The target was a protein annotated as Pathogenicity locus, or possibly one domain of it: MQQRTALPFPPPSRYIPPMSKTESIRNLKRIPGVGPSLSEDLYRLGFTSVSALADQDPQAMYDRLMELEGCHVDRCVLYVFRCAVYFASETQHDPARLKWWNWKDQS

The starting binder was a 118-residue nanobody: QWQLVESGGGLVQAGGSLRLSCTASGFDLDYYLGGWYRQTAGNEREWVAFINYFNITHYADSVKGRFTISRDNAKNTVYLQMNSLKPEDTAVYYCATFEWGDLYEPSWGQGTPVTVSS

The predicted pose of the binder on its target:
Amino acid sequence: MQQRTALPFPPPSRYIPPMSKTESIRNLKRIPGVGPSLSEDLYRLGFTSVSALADQDPQAMYDRLMELEGCHVDRCVLYVFRCAVYFASETQHDPARLKWWNWKDQS
Amino acid sequence: QWQLVESGGGLVQAGGSLRLSCTASGFDLDYYLGGWYRQTAGNEREWVAFINYFNITHYADSVKGRFTISRDNAKNTVYLQMNSLKPEDTAVYYCATFEWGDLYEPSWGQGTPVTVSS
Repeated sequence: MQQRTALPFPPPSRYIPPMSKTESIRNLKRIPGVGPSLSEDLYRLGFTSVSALADQDPQAMYDRLMELEGCHVDRCVLYVFRCAVYFASETQHDPARLKWWNWKDQS
Repeated sequence: QWQLVESGGGLVQAGGSLRLSCTASGFDLDYYLGGWYRQTAGNEREWVAFINYFNITHYADSVKGRFTISRDNAKNTVYLQMNSLKPEDTAVYYCATFEWGDLYEPSWGQGTPVTVSS
């Protein structure tokens, strides 16, 4: 049931995101450790593909996600983001570094 | 009362440039995704450009290499730099902002008309 007030001028228009959400989610799921929940989070942060993550700052991504959610996000998400940026930034990958749990904090 | 105000549109000859601005008041653009859309008479509103929380940009194929979206959070403003304009770029240009978690229900400005003559 529709509960929203109709928008004023101009007439309603269809929003078409930069890439279809389905295609973006499928692409993002290529990242080790990124399933339905994290691919949705990455998409909502405005990352529409793996290539958009190249050379990004995983700490900034994690901090921003927490800020926008308004609550604590499990620290494992930061480790997955570290792995994700590595995955997106390199053309060749060390298999051990594709395991997101190998990106946990030192010491 | 929050609002989005577009400016910078006008009449320009083919090959020329315009810079569109979209200034938000009543809310902080840092918490919203930014985009530009355009519409010609009798047609659906067409996506043009998108900028995310990390200033990663995306463009429709028809404008890649000619248009640049950017933002300045200190001025609470999103920009669209339009270069090498073509008559096909003639449209009303709309700024759009998207709440966290709702990329399907943007907030719109009133639009700024752009006319590119040959």

The site combined a proline-rich target loop around Tyr15 and Pro18 with a largely helical surface running from Tyr43 to Glu69. Residues are numbered sequentially along each chain, not by an antibody scheme. All structures were computed, and each effect came from comparing modelled interfaces rather than from measurement. Every variant was ranked against the baseline, the best design up to that step.

## Step 1: L103I

Leu103 in the binder's CDR3 rested against target Tyr43. Its replacement by isoleucine was predicted to be harmful. No reliable binding pose emerged, but branching nearer the backbone may have spoiled the fit against the ring.

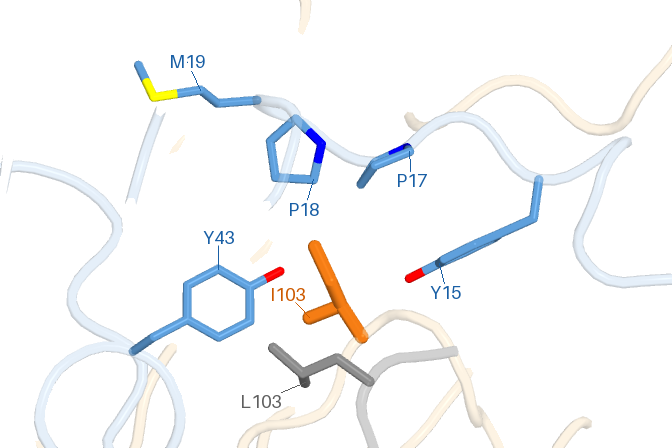
L103I near target Pro18 and Tyr43, with the old side chain gray, the new one orange and target residues blue. Each close-up shows one of several predicted models, with close polar atoms joined by dashes; the description keeps to bonds found in a majority of the models.

## Step 2: H58N

His58 in CDR2 touched target Pro18 and Thr48 and hydrogen-bonded to the latter. Asparagine here was predicted to be deleterious. Its placement was uncertain; a shorter amide perhaps could not supply both the ring's packing and its hydrogen bond.

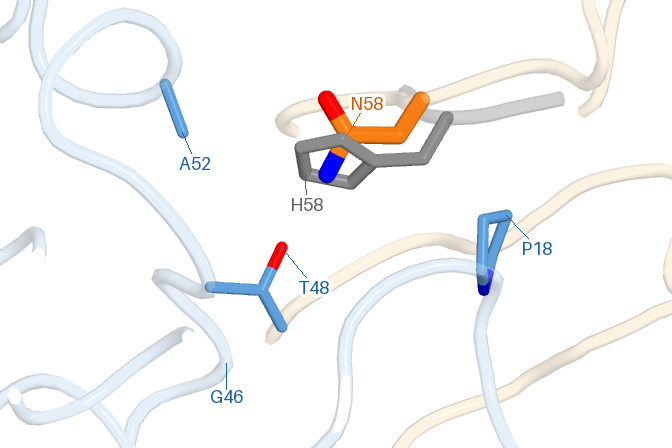
H58N beside target Pro18 and Thr48.

## Step 3: F54Y

This replacement added a hydroxyl to CDR2's Phe54, which sat among target Leu45, Phe47, Ala60, Met61 and Arg64. The predicted effect was very harmful. The complex could not be modelled confidently, plausibly because this largely nonpolar pocket had neither room nor a partner for a hydroxyl.

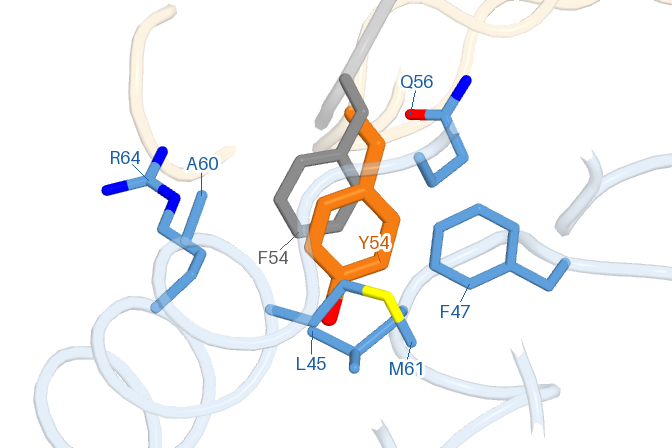
F54Y laid onto the earlier pose, among target Leu45, Phe47, Ala60 and Met61.

## Step 4: E105R

Glu105 in CDR3 only grazed target Arg4. Reversing its charge was predicted to be neutral, and the starting design remained the baseline. Arg105 and Tyr104 gained backbone hydrogen bonds to target Tyr15, which binder Pro106 now also touched, but these contacts brought no evident advantage.

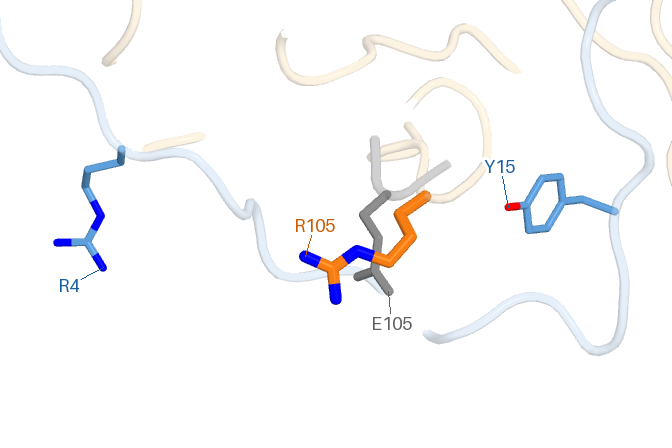
E105R with target Arg4 and Tyr15.

## Step 5: W100P and E105D

Proline replaced CDR3's Trp100, which lay across target Arg44, Leu45, Leu65, Leu68 and Glu69, while aspartate replaced Glu105 near target Arg4. Together they were predicted to be harmful, and no dependable pose resulted. Loss of the broad indole surface was the likelier cause, although the pair did not isolate it.

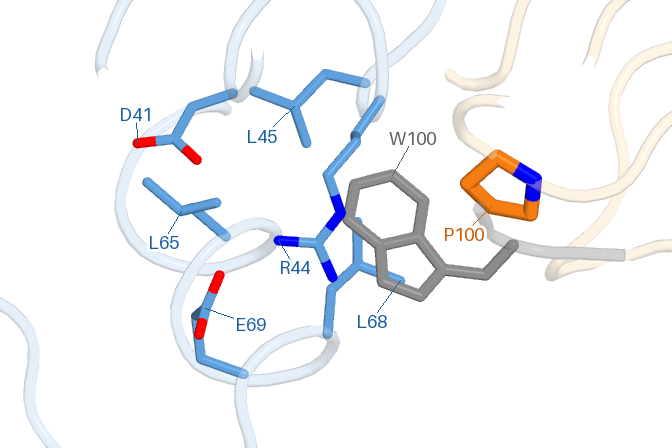
W100P facing target Arg44, Leu45, Leu65 and Leu68.

## Step 6: Y104D

Tyr104 in CDR3 leaned on target Lys21. Aspartate in its place was predicted to be highly beneficial, and this variant became the baseline. Asp104 merely brushed target Ser13 and Arg14, but the pose shifted: binder Trp47 gained contact with target Pro17, and binder Phe50 left target Pro18. A small acidic residue may have suited the basic surroundings or let the binder settle differently; its own contacts did not explain so large a gain.

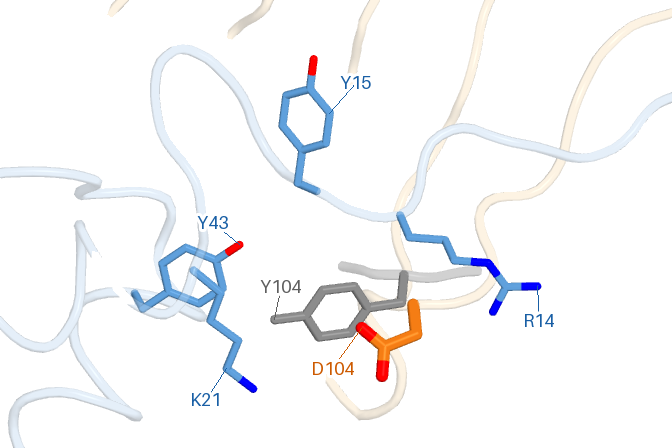
Y104D near target Arg14, Tyr15 and Lys21.

## Step 7: G101D

Gly101 in CDR3 scarcely reached target Arg44. Introducing aspartate was predicted to be harmless but no better, so it was not kept. A salt bridge to that arginine formed, its value perhaps offset by the cost of desolvating the charges or losing glycine's flexibility.

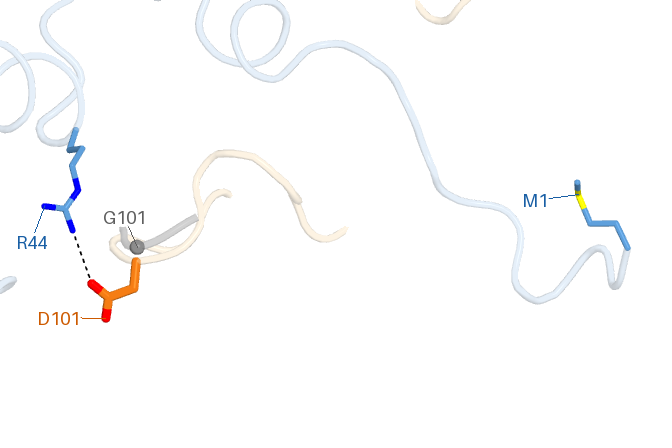
G101D with target Met1 and Arg44.

## Step 8: D30N

Asp30 in CDR1 made a backbone hydrogen bond and a salt bridge with target Arg64, but lay near the like charge of target Glu67. The prediction for asparagine was neutral, leaving the baseline unchanged. Only the backbone bond remained, suggesting that the lost attraction and the relieved repulsion roughly cancelled.

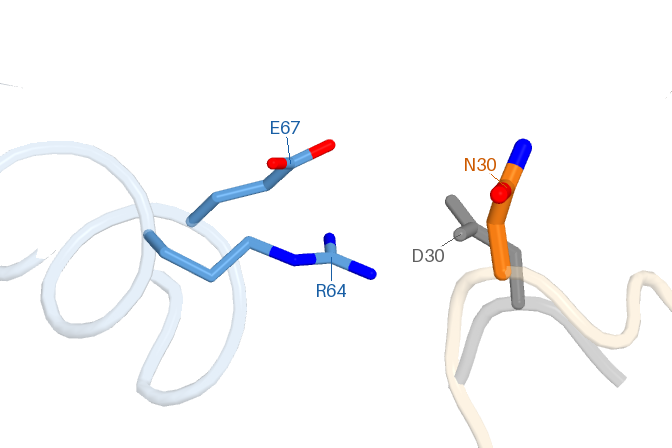
D30N beside target Arg64 and Glu67.

## Step 9: Y53P

Tyr53 in CDR2 covered target Leu45, Arg64 and Leu68. Proline was predicted to be strongly deleterious, and the binder's position was left unresolved. The replacement probably uncovered the leucines and may also have distorted the loop carrying binder Phe54.

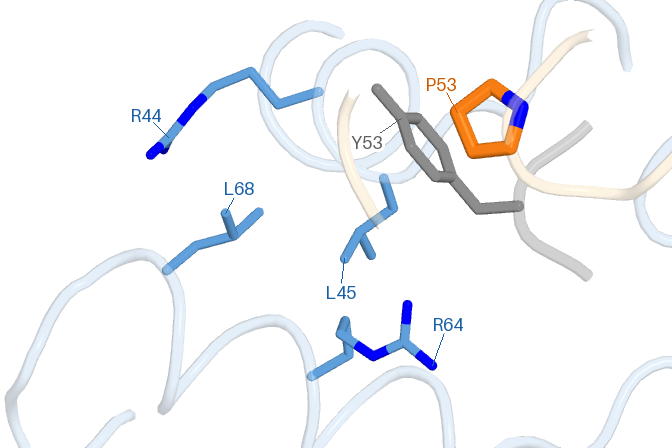
Y53P against target Leu45, Arg64 and Leu68.

## Step 10: L33N and F98W

Leu33 in CDR1 contacted target Ile16 and Gly46, and Phe98 in CDR3 met the same isoleucine. Replacing them with asparagine and tryptophan, respectively, was predicted to be very harmful. No trustworthy pose was obtained. A polar amide could have suited this nonpolar contact poorly, but this step alone could not apportion the loss.

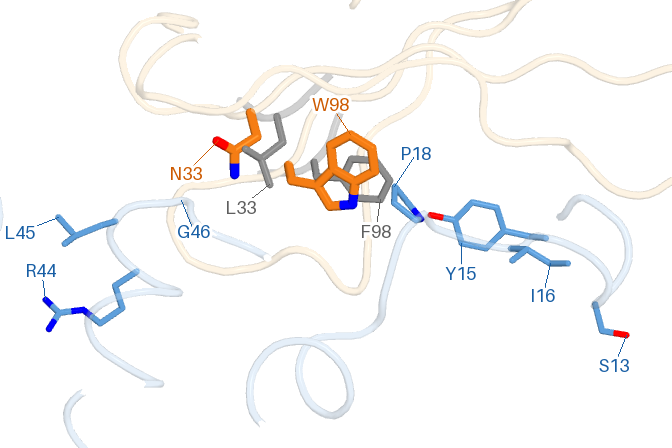
L33N and F98W around target Tyr15, Ile16 and Gly46.

## Step 11: W100P

Proline now replaced Trp100 alone. Besides covering the target's leucine patch, the tryptophan here made a backbone hydrogen bond with target Arg44 and a hydrogen bond to target Glu69. A strongly deleterious effect was predicted, with no settled pose. Proline lacks both the indole and a backbone NH, so packing and hydrogen bonding probably suffered together.

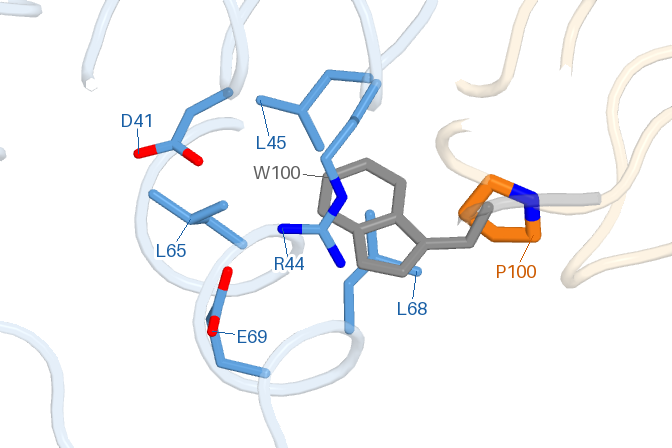
W100P with target Arg44, Leu68 and Glu69.

## Step 12: I56V

Ile56 in CDR2 touched target Phe47 and Gln56. Trimming it to valine was predicted to be helpful, and the replacement joined Y104D in the baseline. Val56 retained only the glutamine contact. The smaller side chain may have eased crowding, though the contacts offered no clear explanation.

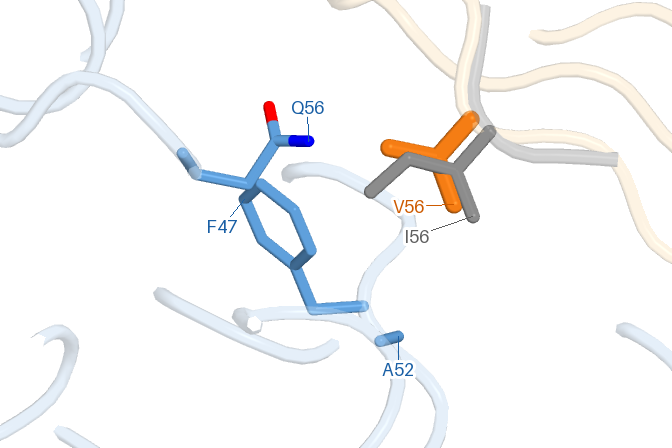
I56V near target Phe47, Ala52 and Gln56.

## Step 13: W100P on the Val56 baseline

Binder Trp100 still spanned target Arg44, the leucines and Glu69 when proline was introduced again. The replacement was predicted to be very harmful. This time a pose was available, in which Pro100 touched only target Leu68. Binder Asp30 also lost its salt bridge to target Arg64, and binder Tyr31 its packing and hydrogen bond with target Glu67, suggesting that the tryptophan helped seat CDR1.

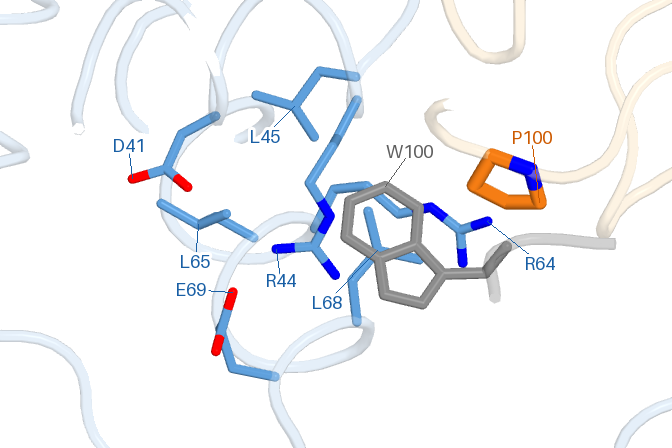
W100P among target Leu45, Arg64, Leu65 and Leu68.

## Step 14: Y53M and W100Y

Binder Tyr53 and Trp100, which shared target Leu45 and Leu68, became methionine and tyrosine. This pair was predicted to be severely deleterious. Both new residues kept those leucines, but Met53 lost target Arg64. Tyr100 still hydrogen-bonded to target Glu69, yet lost target Leu65 and the backbone bond to target Arg44. Size and shape apparently mattered beyond hydrophobicity, although either replacement could have dominated.

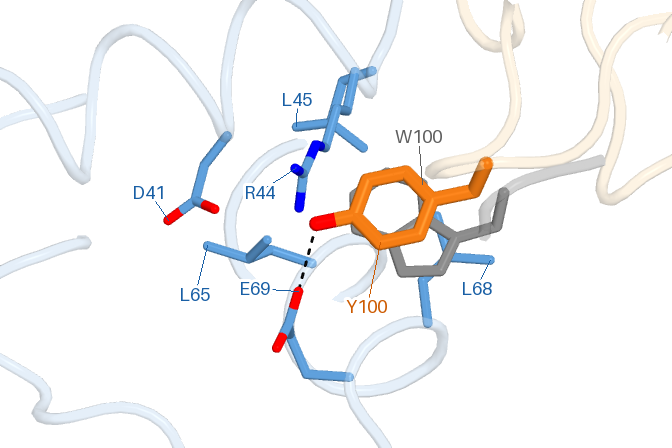
W100Y facing target Arg44, Leu65 and Glu69.

## Step 15: Y53V

Valine replaced binder Tyr53 over target Leu45, Arg64 and Leu68. The change was predicted to be very harmful, and the complex was poorly defined. As with proline, a compact nonpolar side chain probably could not span the surface covered by the ring.

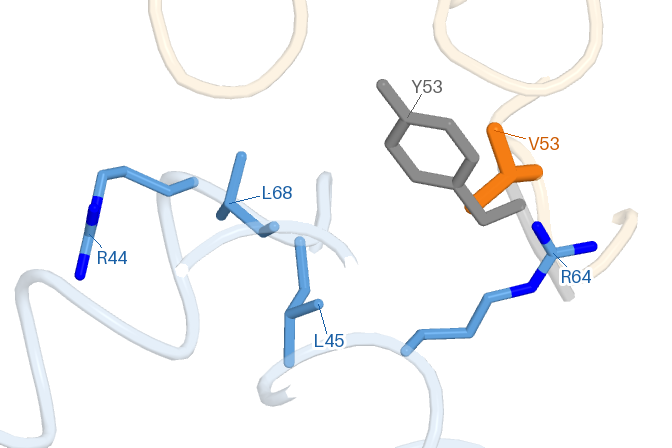
Y53V beside target Leu45, Arg64 and Leu68.

## Step 16: D30S and F98W

Serine replaced binder Asp30, near target Arg64 and Glu67, and tryptophan replaced Phe98, which by now only skimmed target Tyr15. The combination was predicted to be beneficial and became the baseline. Ser30 kept the backbone bond to the arginine while shedding both charge interactions. Trp98 lay against target Ile16 and Pro17, and binder Phe50 also reached that proline.

Since D30N had been neutral, the larger ring was the more plausible contributor, though neither replacement was tested alone. The result also pointed towards L33N as the liability in step 10.

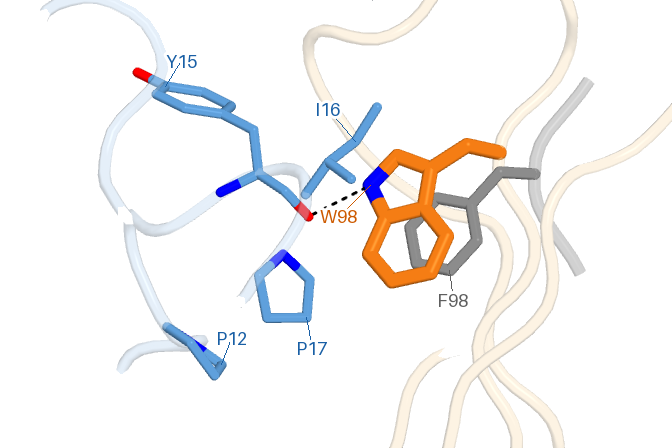
F98W against target Tyr15, Ile16 and Pro17.

## Step 17: S30K and F50R

Lysine replaced binder Ser30, with its backbone bond to target Arg64, and arginine replaced CDR2's Phe50, which contacted target Ile16, Pro17 and Gly46. The predicted outcome was strongly deleterious, with no credible pose. Lysine may have been repelled by the target arginine, or Arg50 may have buried a charge against a nonpolar surface.

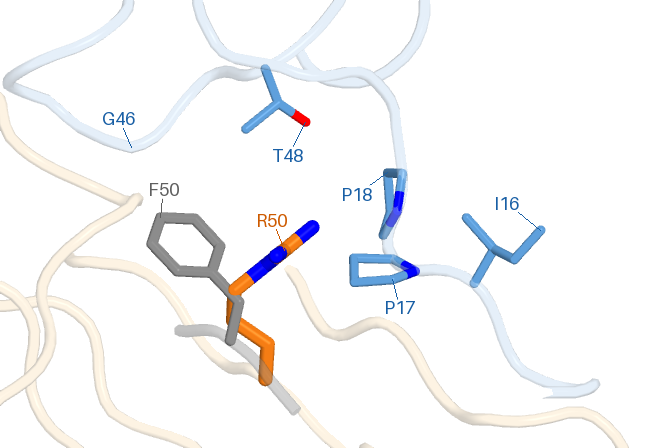
F50R near target Ile16, Pro17 and Gly46.

## The resulting design and the target's preferences

The best design was that of step 16, which carried D30S, I56V, F98W and Y104D. It ranked far above the start and had a confidently predicted interface.

Its sequence was: QWQLVESGGGLVQAGGSLRLSCTASGFDLSYYLGGWYRQTAGNEREWVAFINYFNVTHYADSVKGRFTISRDNAKNTVYLQMNSLKPEDTAVYYCATWEWGDLDEPSWGQGTPVTVSS

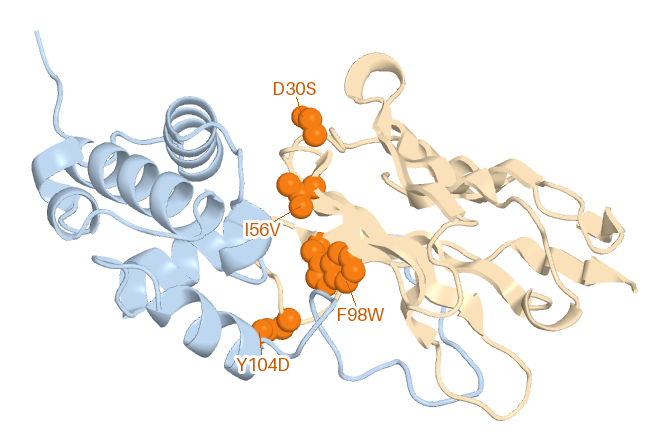
The final complex, with the target pale blue, the binder pale orange and side chains differing from the start as orange spheres.

On the target's helical surface, the predictions favored three aromatic binder residues: Phe54 in the pocket around target Phe47 and Met61, Tyr53 over target Leu45 and Leu68, and Trp100 across the leucines, with hydrogen bonds to target Arg44 and Glu69. Against the target loop from Ile16 to Pro18, they favored a largely nonpolar binder face of Leu33, Trp47, Phe50, His58 and Trp98, with Leu103 also reaching target Tyr43. Smaller side chains suited the binder's margins: valine at 56, aspartate at 104 and, alongside Trp98, serine at 30.

The predictions disfavored shrinking binder Tyr53 or Trp100, adding a hydroxyl to Phe54, and the replacements L103I and H58N. They also disfavored the pairs that put a polar or charged group at binder position 33 or 50. Additional polar contacts from binder positions 101 and 105 brought no predicted gain, so well-fitted nonpolar packing appeared to matter more.